User: The target is a phage tail assembly protein from Stappiaceae, possibly one domain of it: MAKPKSKDVKLEFPVEHDGREISVLTIRRMRAGDSLIAEGVESQAEAGFALLAELAGQPIEVIKALDLDDFAAASEAMASQMGKQSRALMKAMKQSDEAASPGGI

The starting design is an 88-residue minibinder: SKKEKVLKLLKKMKKIAKRYKEEGFDEAEEVMEGVEEAEKKVKKMTDEEIKKYFENKDSKVVKAVKKFAGINPYMDVLLEKIKKIAKS

The predicted pose of the binder on its target:
Amino acid sequence: MAKPKSKDVKLEFPVEHDGREISVLTIRRMRAGDSLIAEGVESQAEAGFALLAELAGQPIEVIKALDLDDFAAASEAMASQMGKQSRALMKAMKQSDEAASPGGI
Amino acid sequence: SKKEKVLKLLKKMKKIAKRYKEEGFDEAEEVMEGVEEAEKKVKKMTDEEIKKYFENKDSKVVKAVKKFAGINPYMDVLLEKIKKIAKS
Repeated sequence: MAKPKSKDVKLEFPVEHDGREISVLTIRRMRAGDSLIAEGVESQAEAGFALLAELAGQPIEVIKALDLDDFAAASEAMASQMGKQSRALMKAMKQSDEAASPGGI
Repeated sequence: SKKEKVLKLLKKMKKIAKRYKEEGFDEAEEVMEGVEEAEKKVKKMTDEEIKKYFENKDSKVVKAVKKFAGINPYMDVLLEKIKKIAKS
């Protein structure tokens, strides 16, 4: 069976950005390189926002401007585009940061 | 009331975590456990105790949600909402 390559999220409340109206987010599957996003941020929440922006192909400002209901739907769509290994990698990177932070900073 | 608003948000977090658990997201189990503990404790707490509980980075629910936020950042938005209600 073919796996979906992306997930569309129809926005109830379109976002205007740079004079364009965005009414649908198309969220692609997470790839190995996307995990590097967690290394560039200070929190899992920030990593989640940045990852959502990357997978949607949108500036983070668009993600931050979403209605909360649309953001909830987009967050769930992003999770559906993460496989078991993608989730394990995100968890492992955060645990590694915690282990390195206390005794090792 | 403040307690009722916090319990409603915890219930919302629990419903979300339950869906993720059903989808096979193992990390949702930690969130479920943290929320269930938080619900039991909040019911017996004063408003000041609730505020301190959610300000505490080591509270089970706070740790669990912060770890889960990379998978579903809306969950962190809900936690921050709880903190704001508890602080007010």

Where do they meet?

Advisor: On a mostly helical site. Binder P73, Y74 and V77 cover a hydrophobic patch around target F49, F71 and M78. Binder R19 forms a salt bridge with target E76, while the backbones of binder G70 and G24 hydrogen-bond to target Q44 and R87, respectively. All structures and outcomes here are computed, with no binding measured. Each design is compared with the template, the best design so far.

User: Would you expect Y20M to loosen this binder's hold on the target?

Advisor: No, it is predicted to tighten it. In helix 1, Y20 rests against target E76 and A79, which methionine only grazes. Elsewhere, binder E27 gains contact with target R87, and Y74 a backbone hydrogen bond to target S75, although binder E23 nears the like-charged target E76. The slimmer side chain may let the binder settle better. This design becomes the template.

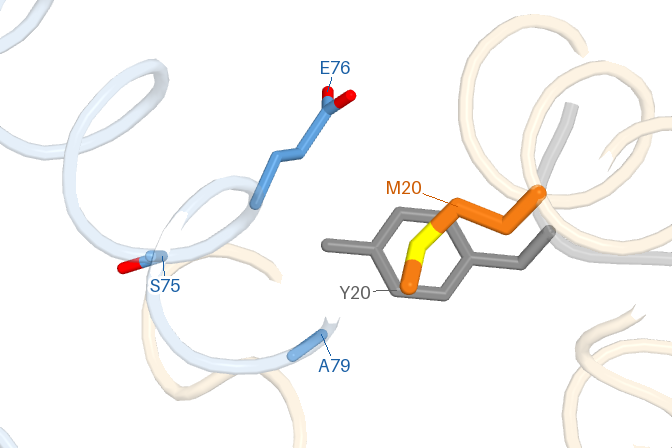
Y20M, with the old side chain gray, the new one orange, and target S75, E76 and A79 blue. Dashes in these pictures mark polar contacts in a single prediction; the description keeps to bonds found in a majority of the models.

User: If you tried K66N, K67S and D76W, what outcome would you anticipate?

Advisor: A large predicted improvement. In helix 5, W76 keeps aspartate's contact with target A45 and adds F49 and I105, plausibly burying more hydrophobic surface. In helix 4, S67 hydrogen-bonds to target K91, which lysine only brushed, while position 66 stays peripheral. No edit can be credited alone, and all three enter the template.

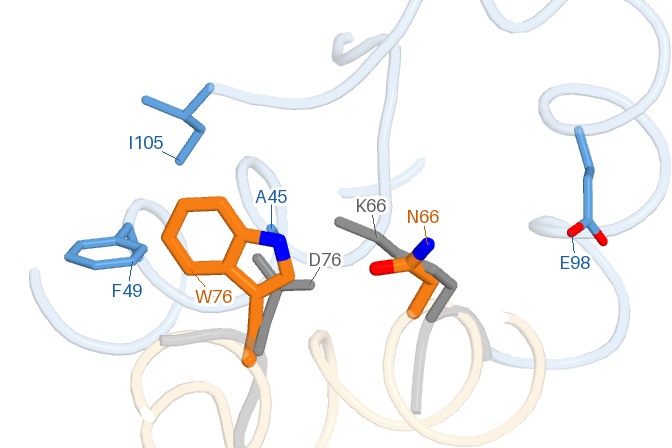
D76W and K66N, with target A45, F49, E98 and I105.

User: Weaker or stronger: the binder with N72W?

Advisor: Much weaker, as modelled. Loop residue N72 skims target S75 and E76, whereas tryptophan lies against S75. That added contact does not explain the decline.

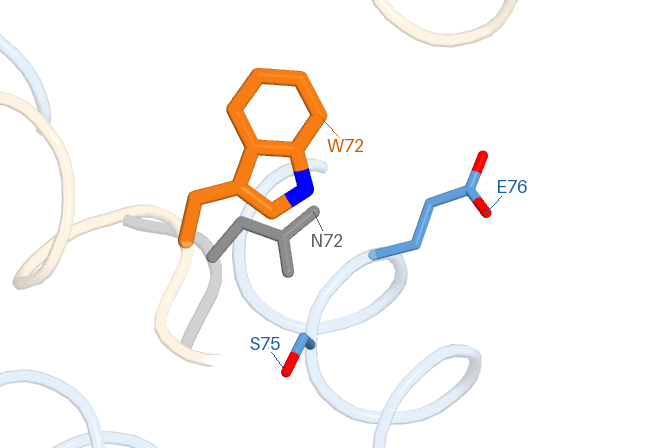
N72W, with target S75 and E76.

User: With N66Q, A69L and I71T, does the binder become less sticky?

Advisor: Yes, far less sticky in the prediction. These helix 4 edits leave no reliable placement on the target. In the template, N66 is peripheral, A69 sits against target Q44 and A45, and I71 against target R87 and K91. Leucine may crowd a snug spot, or threonine may offer too little hydrophobic surface.

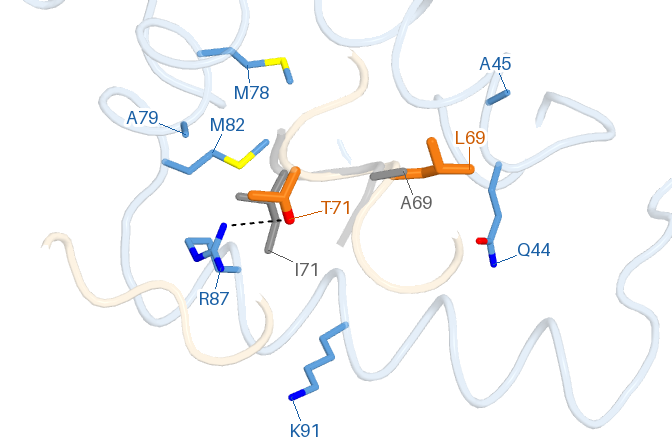
I71T and A69L, with target Q44, A45, M82, R87 and K91.

User: Would you expect R19Q to loosen the hold?

Advisor: Yes, the predicted hold loosens greatly. Neutral glutamine cannot reproduce the salt bridge from helix 1 to target E76, and no dependable arrangement emerges. That suggests the charge pair helps anchor the binder.

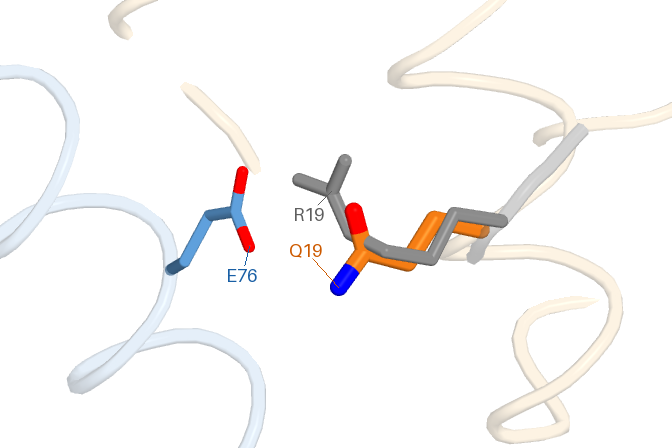
R19Q laid onto the template's pose, with target E76.

User: What would you anticipate from I16V, F25G and K81N?

Advisor: A steep decline in computed binding. Glycine removes the loop's aromatic ring from target A79 and R87, N81 in helix 5 nearly loses target L68, and V16 gives up a faint contact with target E76. Lost packing is a plausible cause.

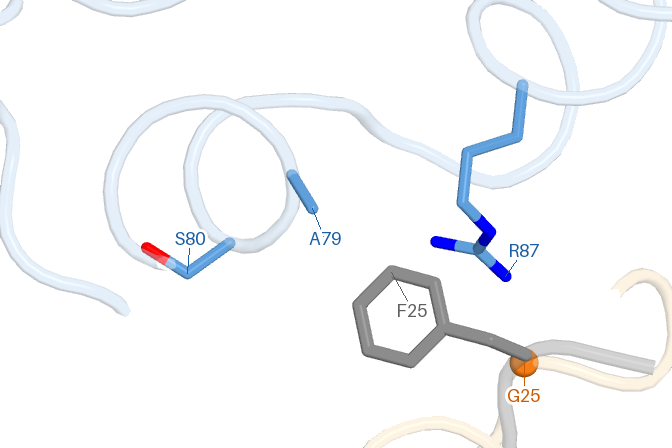
F25G, with target A79, S80 and R87.

User: Weaker or stronger with F25W, D26E and I71L?

Advisor: Much weaker, by prediction. W25 keeps phenylalanine's partners, E26 in helix 2 loses a glancing contact with target K84, and L71 adds target M82. However, target K91 loses its salt bridge to binder E30 and its hydrogen bond to binder S67, which may outweigh the gain.

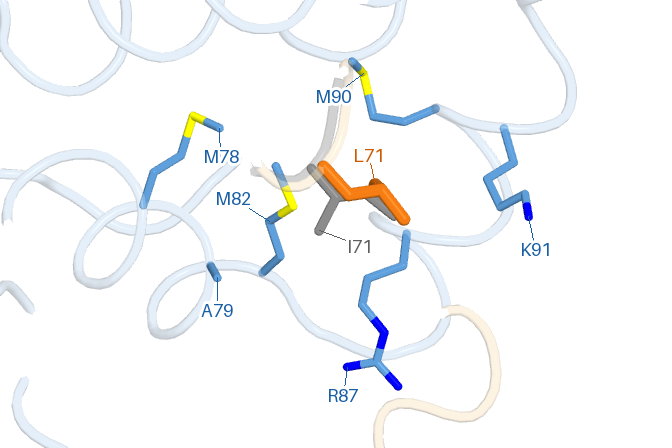
I71L, with target M82, R87, M90 and K91.

User: Do F25L, A69V and P73D make it less sticky?

Advisor: Yes, it is expected to be far less sticky. No trustworthy pose emerges, so the new contacts are unknown. In the template, P73 of helix 5 nestles among target G48, F49, F71, S75 and M78. Burying a charge there is probably costly, though losing the ring at 25 and enlarging 69 may contribute.

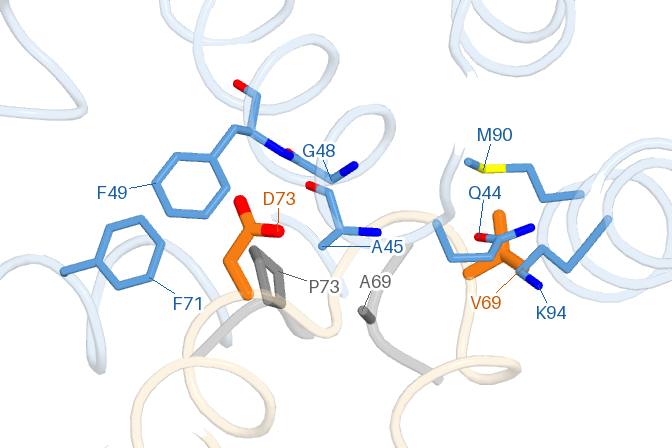
P73D and A69V laid onto the template's pose, with target Q44, A45, G48, F49 and F71.

User: Would G24S loosen the hold?

Advisor: No, the modelled hold is about the same. This loop position hydrogen-bonds to target R87 through its backbone, which serine can do too. The template keeps glycine.

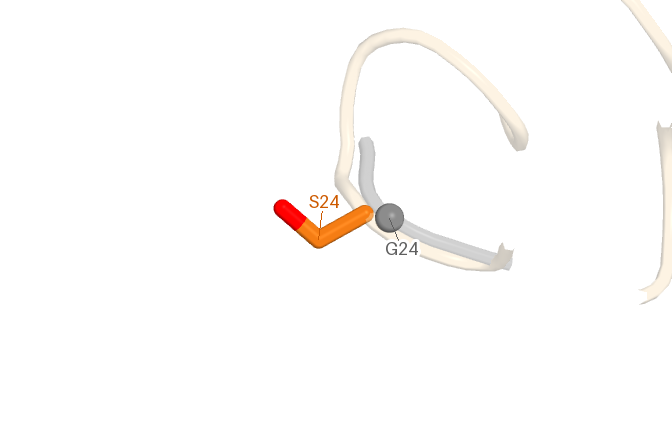
G24S, with no target residue near enough to draw.

User: If you tried I16V alone, what would you anticipate?

Advisor: Essentially no change in predicted binding, so the template stands. Both side chains only graze target E76. This points to F25G, K81N or the combination as the source of the earlier decline.

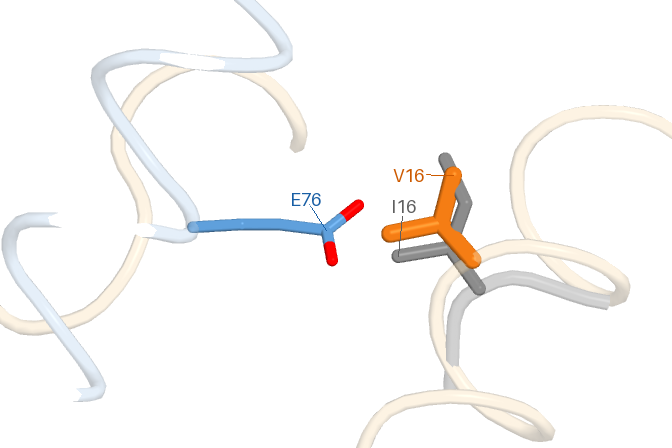
I16V, with target E76.

User: Weaker or stronger: the binder with Y74I?

Advisor: Much weaker, as computed. Isoleucine still meets target L68, F71 and A72, but the backbone hydrogen bond to target S75 disappears. A beta-branched side chain may seat helix 5 less well than a flat ring.

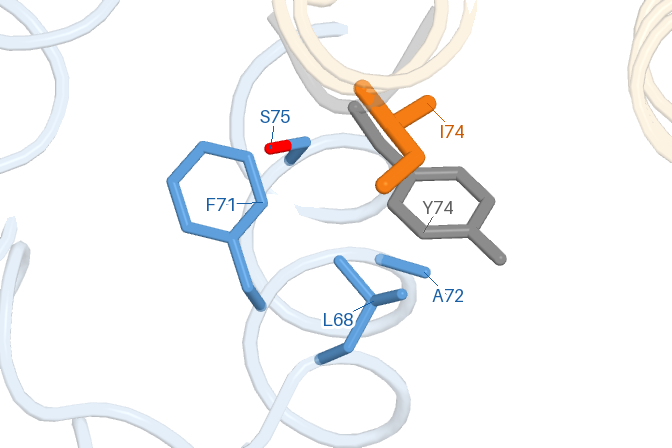
Y74I, with target L68, F71, A72 and S75.

User: With R19K, E27D and I71V, is it less sticky?

Advisor: Yes, predicted stickiness falls sharply. K19 keeps the salt bridge to target E76, but the shorter D27 in helix 2 loses the one to target R87. Binder position 71 shifts from target R87 and K91 to A79 and M82, and binder E30 and S67 let go of K91. Disengaging from these basic residues may be the cost.

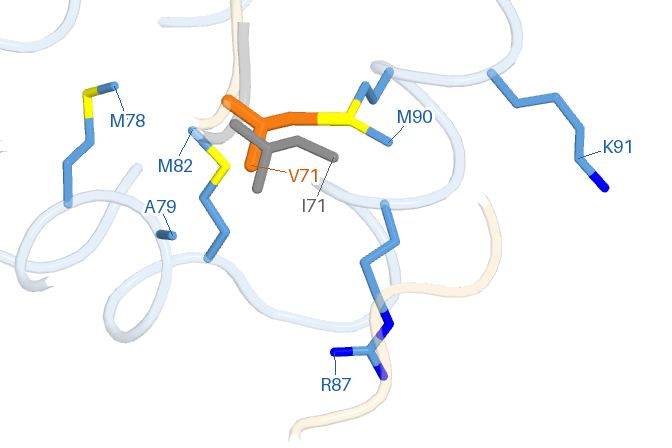
I71V, with target A79, M82, R87 and K91.

User: Would you expect E27K, A69I and K81E to loosen the hold?

Advisor: Yes, the computed hold is far looser. The binder cannot be placed with confidence. Lysine may repel target R87 and K91, isoleucine may crowd target Q44 and A45, and E81 may disturb the contact with target L68. Their separate effects are unknown.

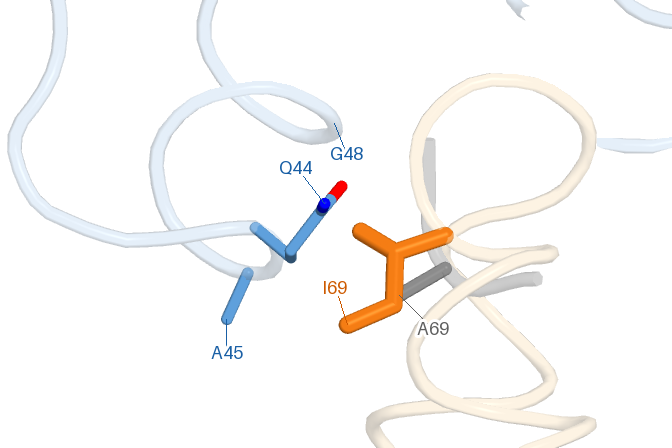
A69I, with target Q44, A45 and G48.

User: What outcome would you anticipate for G70L?

Advisor: A predicted decline. Leucine in helix 4 keeps the backbone-to-backbone hydrogen bond with target Q44 and adds packing against Q44, A47 and M90. Yet the other bond to Q44 goes, and binder E27, E30 and S67 all lose target K91. The bulk may push that lysine away.

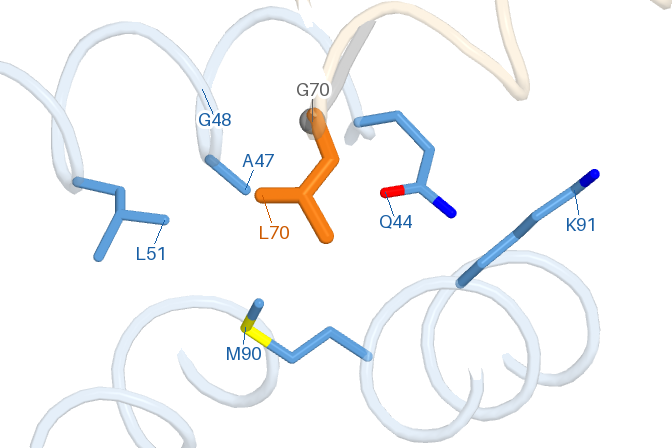
G70L, with target Q44, A47, M90 and K91.

User: Weaker or stronger with R19A, D26G and G70A?

Advisor: Much weaker in the model. A19 loses the salt bridge to target E76, and G26 a faint contact with target K84. A70 keeps glycine's bonds to target Q44 and reaches M90, while binder S67 loses its bond to target K91. The missing salt bridge echoes R19Q, though it is not isolated here.

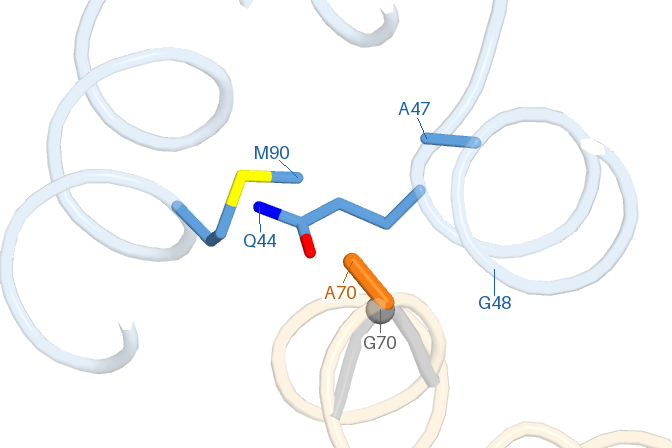
G70A, with target Q44, A47, G48 and M90.

User: With R19K, N66K and Y74F, does the binder become less sticky?

Advisor: Yes, less sticky by prediction. K19 and F74 retain their predecessors' contacts, and K66 only skirts target Q44 and E98. Binder G70 loses a hydrogen bond to target Q44, but otherwise the contacts explain little.

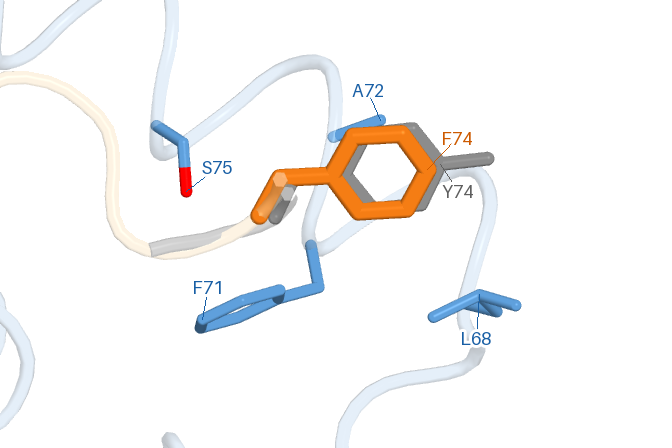
Y74F, with target L68, F71, A72 and S75.

User: Which design is best overall?

Advisor: The one carrying Y20M, K66N, K67S and D76W, which has a confidently modelled interface and is predicted to bind far better than the start: SKKEKVLKLLKKMKKIAKRMKEEGFDEAEEVMEGVEEAEKKVKKMTDEEIKKYFENKDSKVVKAVNSFAGINPYMWVLLEKIKKIAKS

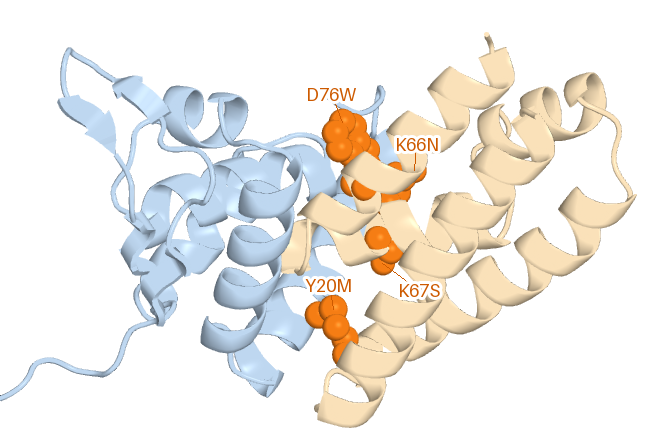
The final complex, with the target pale blue, the binder pale orange, and side chains that differ from the start as orange spheres.

User: What does this target want from a binder?

Advisor: The predictions favor hydrophobic cover from helix 5: P73, an aromatic Y74, W76 and V77 over target F49, L68, F71 and their neighbors. Around that core, they favor arginine at 19 for target E76, methionine over tyrosine at 20, and F25 against target A79 and R87. Binder E27, E30, S67 and I71 engage target R87 and K91 through charge, hydrogen bonding and packing, while small residues at 69 and 70 suit the approach to target Q44.

They disfavor a neutral residue at 19, leucine at 70, tryptophan at 72 and isoleucine at 74. Enlarging 69, replacing F25 or I71, and charging 73 also look risky, though only combined edits support that. Extra contact is no guarantee of better predicted binding, especially when the polar links to target K91 are lost.